Mutational analysis of a nanobody designed against a Bacillales ABM domain

The target was an ABM domain-containing protein from Bacillales. Its site combined a helical face, a strand surface and a nearby loop, mixing hydrophobic and polar side chains. Structures and binding outcomes were all computed, and none was tested experimentally.

Target sequence: MKNEQYVMELVLFKLKEGTDKDSFHKAAAELSDALQTQLPGFKERQLLHTSDETQWTDIVYWSDMQMAVAAMEKLKSVPAFQTFASMIDSKDIHLLHLIPVNLET

Starting nanobody: QVQLQESGGGLVQPGGSLRLSCIASGRTSLVNLYGWFRQVPGKERTFVSGIERENGSTYYVNSVKGRFTISRDRAKNTVYLQMNSLKPEDTAVYYCAALIAYLGLSYWGQGTQVTVSS

This is the structural model for those sequences.
Amino acid sequence: MKNEQYVMELVLFKLKEGTDKDSFHKAAAELSDALQTQLPGFKERQLLHTSDETQWTDIVYWSDMQMAVAAMEKLKSVPAFQTFASMIDSKDIHLLHLIPVNLET
Amino acid sequence: QVQLQESGGGLVQPGGSLRLSCIASGRTSLVNLYGWFRQVPGKERTFVSGIERENGSTYYVNSVKGRFTISRDRAKNTVYLQMNSLKPEDTAVYYCAALIAYLGLSYWGQGTQVTVSS
């Protein structure tokens, strides 16, 4: 049965103080490669930041909620994820799973 | 650290109902998603239902949609799974889980057995 919608996973976070941005970009790219090759249901990812680079948003599109939740557990053992996550300030992580609204015209 | 304690499992006839409870304690403000998972002997745990801590959005695997309802009492910090119209294939150990995004942290209860048998 084909789902007519996707799930958008939106994660708001900050980097640990003093994080090297080039190292973070490299870790983020390696995580994207792992998502593409290892995580069922992965569709697309956008990593964004505010102009002052103090607030970051990771947007990941999944085929459905089961895949998004399963990915959270599987990523624990993925080295690229471990590296990426090690640079994130744990005190202020916000997660939303969002469902698209059909805005027909 | 989050501690989870499940209760409410048991033996029930097909078509019956059970309500599972999961009391969460500790640093629960960091939890992003509470979930119920189930495991049949010899198989991996599988997702059943989830509820987001901040916004209360709920999710269900297709096989339980319309029969199971997840809910949360914020004052008691308790997550419930109301299971109606139970079938033999729902027989499993049910685990409550608390998931924290991007920290690689998941916390699990000890599990509660649900057995659906005539």

Residues were numbered sequentially along each chain, not by an antibody scheme. Each round mutated the nanobody and was compared with the reference, the best design up to that point.

Round 1 changed E to D at position 52 and N to D at 55 in CDR2, and S to R at 106 in CDR3. E52 had hydrogen-bonded to target H97, N55 had grazed target L96, and S106 had hydrogen-bonded to target E73 and K76. Predicted affinity decreased. No reliable pose emerged, although the shorter D52 or bulkier R106 could have disrupted those bonds.

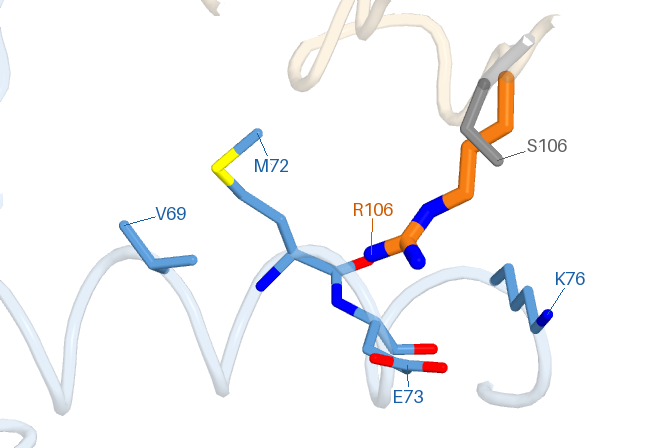
S to R at position 106 near target E73 and K76, with the old side chain gray, the new one orange and target residues blue. Each close-up shows one of several predicted models, with close polar atoms joined by dashes; the text counts only contacts that most of the models share.

Round 2 changed only S to I at position 106, the partner of target E73 and K76. This was predicted to impair binding, and the complex could not be modelled confidently. Isoleucine has no side-chain hydrogen-bonding group, so it probably suited these charged neighbors poorly.

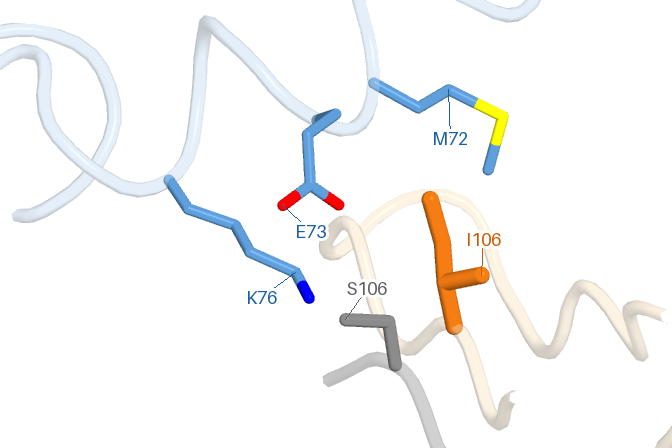
S to I at position 106 near target M72, E73 and K76.

Round 3 combined E to G at position 52, Y to S at 59 and G to K at 104. E52 and Y59 had both bonded to the backbone of target H97, with Y59 also lying against M65, while G104 had skimmed target K76 and F81. Predicted affinity was lower, with no dependable pose. Truncating both H97 partners or placing lysine near K76 might explain this.

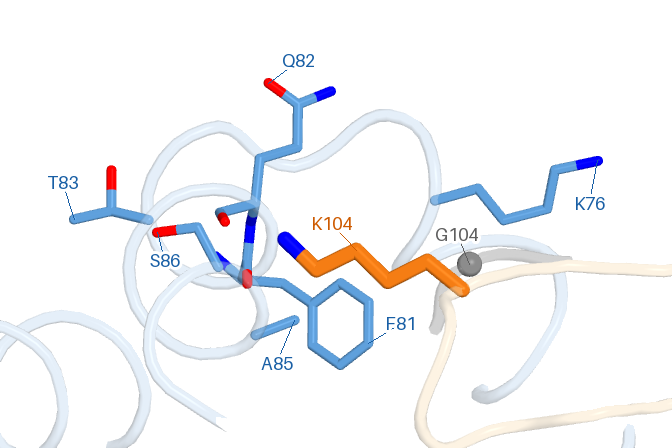
G to K at position 104, overlaid on the earlier pose near target K76 and F81.

Round 4 changed I to N at position 100, a CDR3 residue in marginal contact with target M72. The mutation was predicted to be damaging, and the pose became uncertain. So slight an original contact did not explain the result.

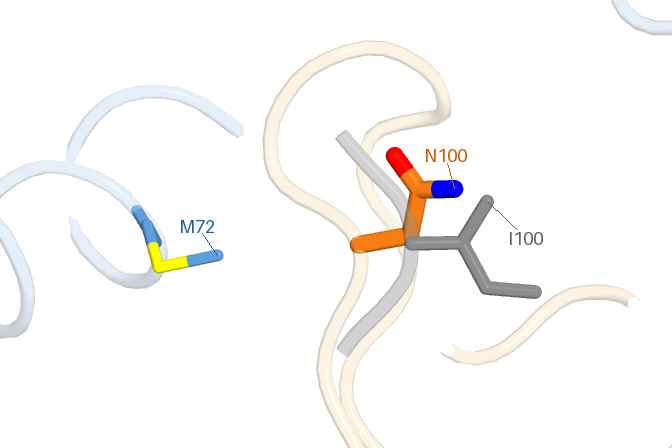
I to N at position 100 near target M72.

Round 5 changed L to S at position 103, which had rested on target S90 and I93, and S to N at 106, beside target E73 and K76. Predicted affinity increased greatly, and this design became the reference. S103 only brushed target F81, whereas N106 bonded to target E73 and the M72 backbone and lay against K76. Binder N32 also gained a bond to the target I93 backbone. The compact amide at 106 plausibly fitted the helix well, but neither mutation was tested alone.

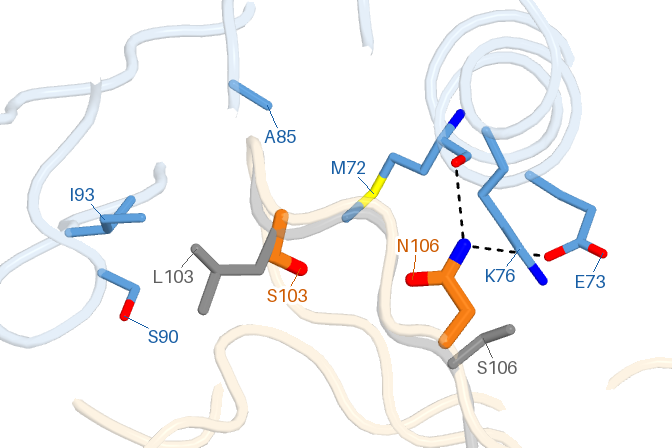
S to N at position 106 and L to S at 103, with target M72, E73, K76, S90 and I93.

Round 6 introduced Y to N at position 59, S to Y at 103 and G to R at 104. Y59 had engaged target M65 and H97, while the other two had made only glancing contacts around target F81. Predicted affinity fell sharply, and no trustworthy pose was found. Loss of the ring at 59 or crowding in CDR3 may have been responsible.

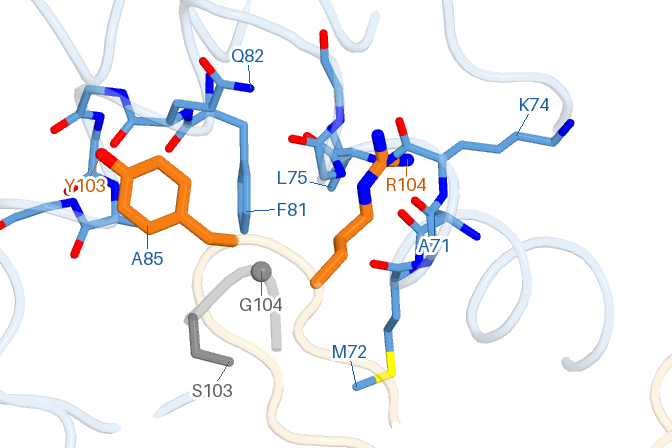
S to Y at position 103 and G to R at 104, overlaid on the earlier pose near target K76 and F81.

Round 7 changed L to E at position 33 in CDR1, N to D at 55 and G to H at 104. All had made light contacts: L33 with target M65, V69 and L95, N55 with L96, and G104 with K76 and F81. The set was predicted to impair binding severely. E33 gained a hydrogen bond to target H97, while D55 and H104 stayed peripheral. The cost of placing a charge among hydrophobic residues may have outweighed that bond.

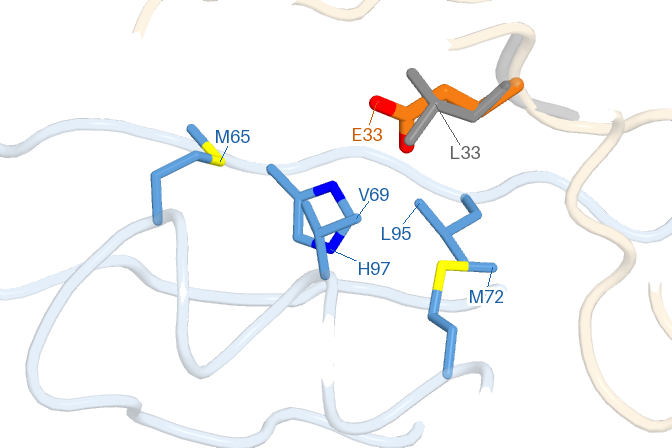
L to E at position 33 near target M65, V69, L95 and H97.

Round 8 changed N to G at position 32, L to W at 33 and N to S at 55. N32 had bonded to the target I93 backbone and rested on L95, while L33 and N55 had only light contacts. Predicted affinity was much lower, and the pose was unresolved. Glycine removed a bonding side chain and tryptophan may have been too large, but their effects could not be separated.

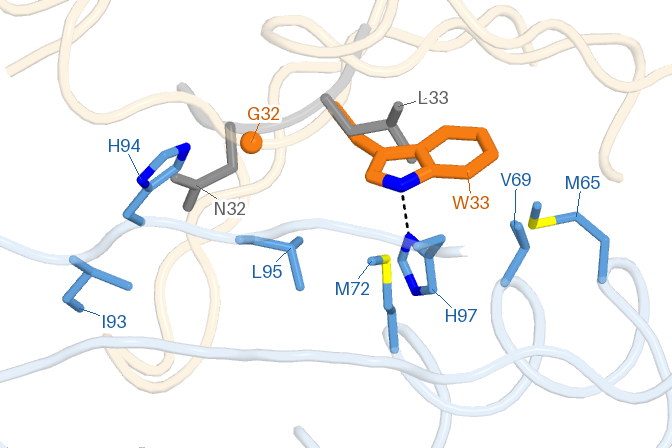
L to W at position 33 and N to G at 32, with target M65, V69, I93 and L95.

Round 9 changed G to P at position 104, at the fringe of target K76 and F81. This was predicted to be advantageous and was carried into the reference. Proline itself hardly met the target, but the binder I100 backbone gained a bond to target K76, and binder Y102 exchanged its contacts with target D58 for packing against F81 and A85. Proline restricts the backbone and may have steadied CDR3.

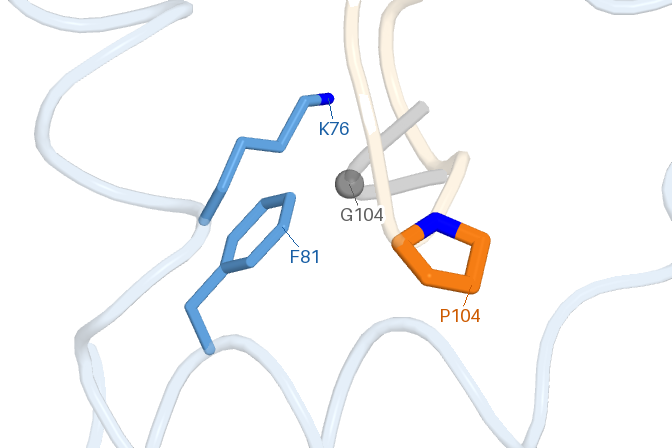
G to P at position 104 near target K76 and F81.

Round 10 combined E to D at position 52, Y to W at 59 and Y to G at 102. The first two had bonded to the target H97 backbone, and Y102 had occupied a hydrophobic pocket including target V11, F13, F84 and I88. Predicted affinity decreased markedly, with no credible pose. Emptying the pocket was a likely cause, although the CDR2 mutations could have contributed.

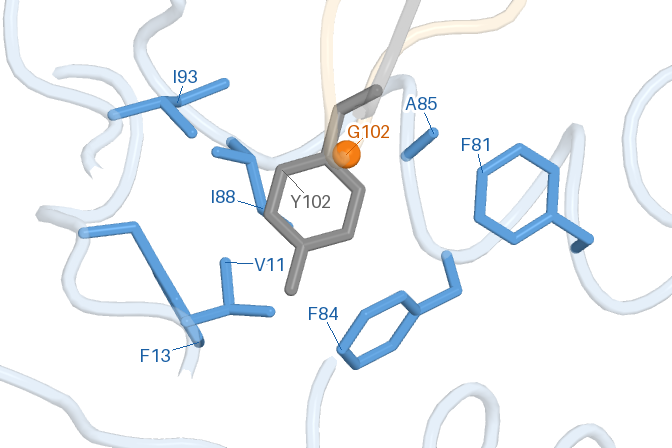
Y to G at position 102 among target V11, F13, F84 and I88.

Round 11 changed Y to H at position 59, a partner of target M65 and H97, and N to Y at 106, a partner of target M72 and E73. The pair was predicted to be highly damaging. H59 kept the packing but lost the bond to the H97 backbone, and Y106 made no lasting target contact. Aromatic rings evidently could not make up for the missing hydrogen bonds.

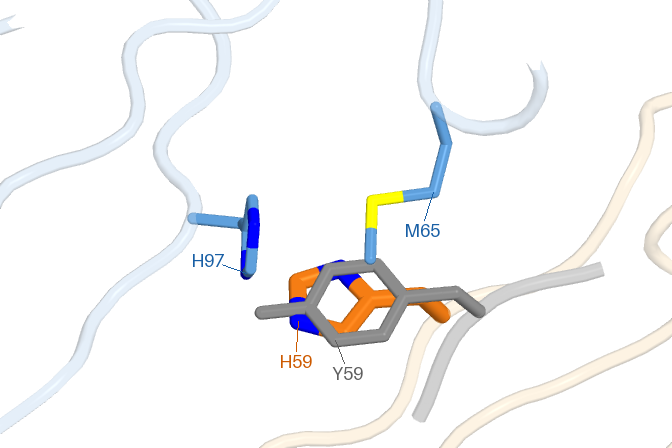
Y to H at position 59 near target M65 and H97.

Round 12 paired Y to H at position 59, beside target M65 and H97, with Y to R at 102, in the hydrophobic pocket. Predicted affinity was far lower. H59 retained only M65, and R102 formed salt bridges with target E9 and D58 but no longer packed against F13, F81 or I88. The ion pairs apparently did not offset the losses at the two positions.

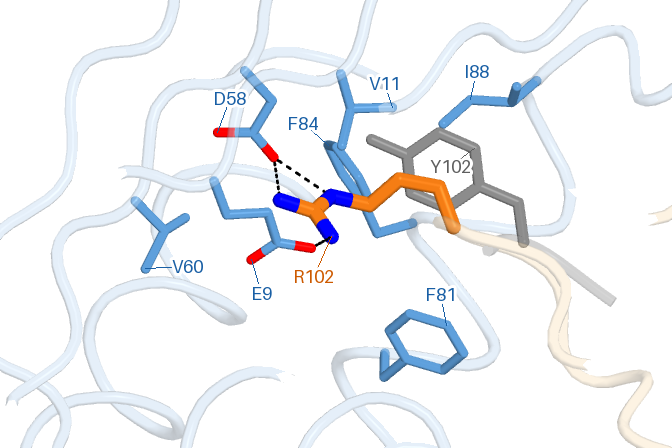
Y to R at position 102 near target E9, V11, D58 and F84.

Round 13 changed E to T at position 52, Y to I at 102 and P to D at 104. These had respectively bonded to target H97, filled the pocket and grazed target K76. Predicted affinity dropped steeply. The nanobody adopted a different pose, with T52 on target T83, I102 on F81 and A85, and D104 bonded to S90 but near the like-charged D89. Replacing two anchors and the proline together probably undermined the original arrangement.

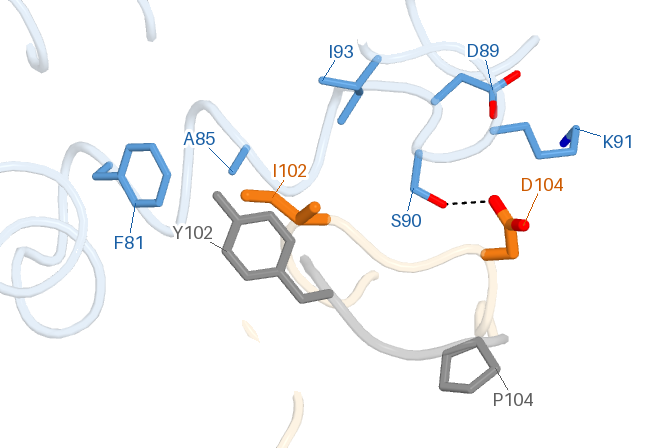
Y to I at position 102 and P to D at 104, with the old binder overlaid on the new pose near target F81, A85, D89 and S90.

Round 14 introduced L to F at position 33, I to T at 100 and S to Q at 103. L33 had rested on target V69, and the other two had bonded to target K76 through their backbones. The combination was predicted to improve binding and became the reference. F33 reached target M65 as well as V69, T100 added a side-chain bond to K76, and Q103 lay against target S90 and I93. Binder Y102 also returned to target D58. Any of these gains could have contributed.

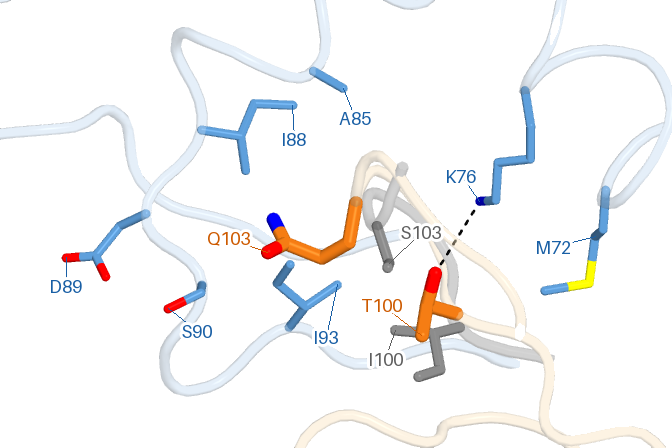
S to Q at position 103 and I to T at 100, with target K76, S90 and I93.

Round 15 changed T to S at position 100, whose backbone and side chain both bonded to target K76. The mutation was predicted to be tolerated, with essentially no change, and the reference kept threonine. Serine preserved those bonds, suggesting that the threonine methyl group mattered little.

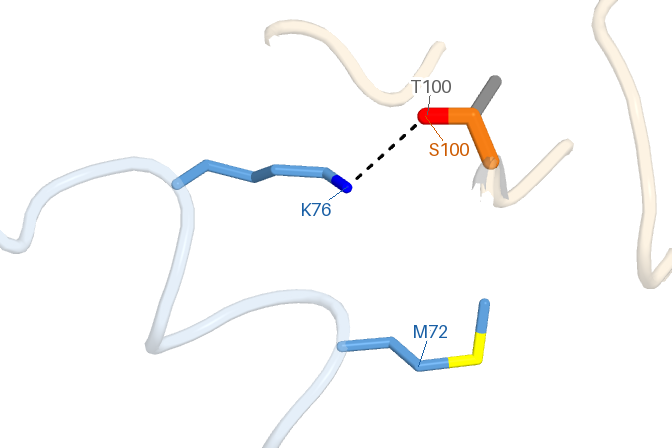
T to S at position 100 near target M72 and K76.

Round 16 changed T to P at position 100, again altering this partner of target K76. Predicted affinity decreased. The backbone bond survived, but the side-chain bond was lost, as was the bond from binder N106 to target E73. The missing hydroxyl or a distorted loop could account for this, although the earlier asparagine result suggested that polarity alone was insufficient here.

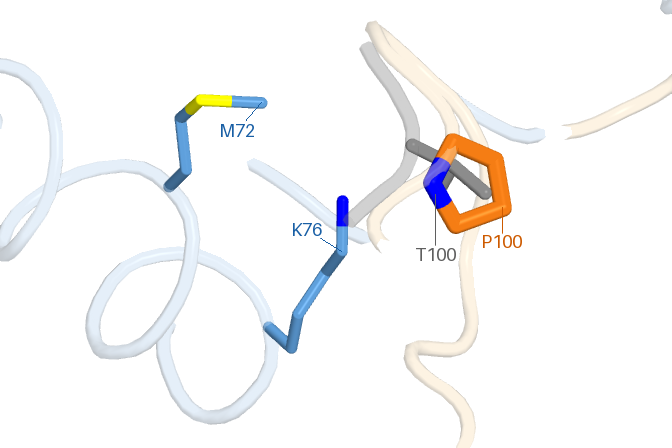
T to P at position 100 near target M72 and K76.

Round 17 changed A to P at position 101, Y to L at 102 and L to S at 105. A101 had rested on target L95, Y102 had filled the pocket and bonded to target D58, and L105 had skimmed target K76. These mutations were predicted to impair binding. P101 added contact with target M72 and S105 stayed peripheral. L102 kept much of the pocket packing but lost D58, and binder T100 lost its side-chain bond to K76. Hydrophobic contact seemingly did not compensate.

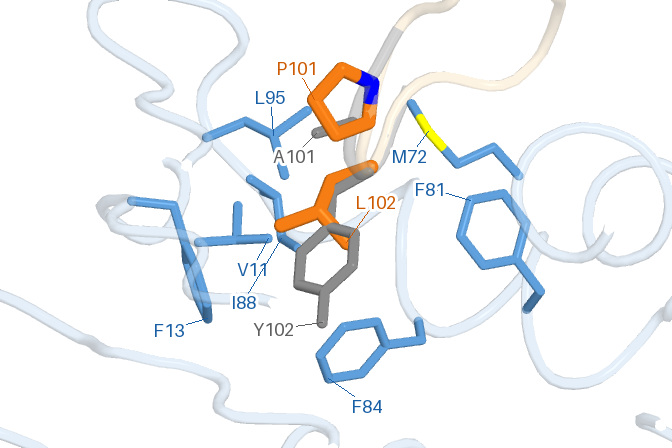
Y to L at position 102 and A to P at 101, with target V11, F13, M72, F84 and L95.

Round 18 changed E to N at position 54, which had bonded to target H94, and A to F at 101, on target L95. Predicted affinity was substantially lower. N54 lost H94, and although F101 spread across target E9, V11, M72 and L95, binder N32 lost its hold on target I93 and L95. The larger ring may have displaced CDR1.

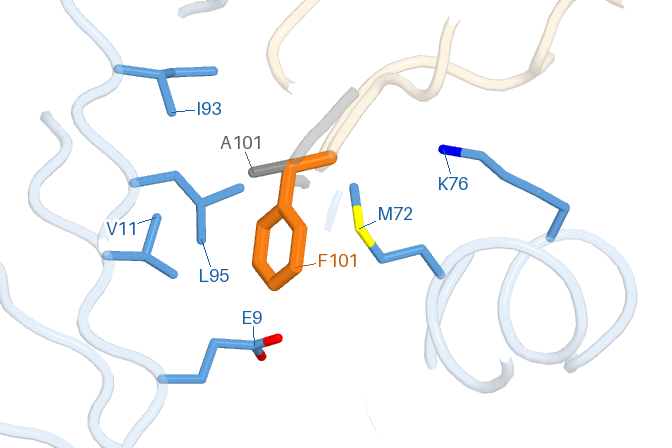
A to F at position 101 among target E9, V11, M72 and L95.

The best design overall came from round 14, with a confidently modelled interface and far higher predicted affinity than the start. It carried L to F at position 33, I to T at 100, L to Q at 103, G to P at 104 and S to N at 106.

Final nanobody: QVQLQESGGGLVQPGGSLRLSCIASGRTSLVNFYGWFRQVPGKERTFVSGIERENGSTYYVNSVKGRFTISRDRAKNTVYLQMNSLKPEDTAVYYCAALTAYQPLNYWGQGTQVTVSS

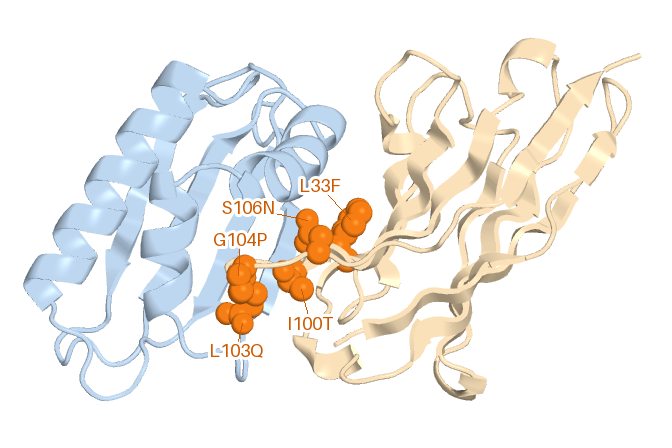
The final complex, with the target pale blue, the binder pale orange and side chains that differ from the start as orange spheres.

The predictions favored a binder with Y102 in the pocket formed by target V11, F13, F84 and I88, flanked by a small A101. Along the target strand, they favored keeping N32, E52, E54 and Y59 as hydrogen-bonding partners for target I93, H94 and H97. Every design altering these binder residues had lower predicted affinity, though always with other mutations present, so their individual importance remained an inference.

On the helical face, the predictions favored hydrophobic cover of target M65, V69 and M72 by binder F33, F37, F47 and L99. Near target E73 and K76 they favored compact, uncharged polar side chains, threonine or serine at 100 and asparagine at 106. Proline suited 104, and glutamine at 103 lay well against target S90 and I93. They disfavored isoleucine at 106 and asparagine or proline at 100 and, less certainly, charge at 33 or 104 and bulk at 101 or 106. New contacts generally did not raise predicted affinity when they came at the expense of the pocket or the strand hydrogen bonds.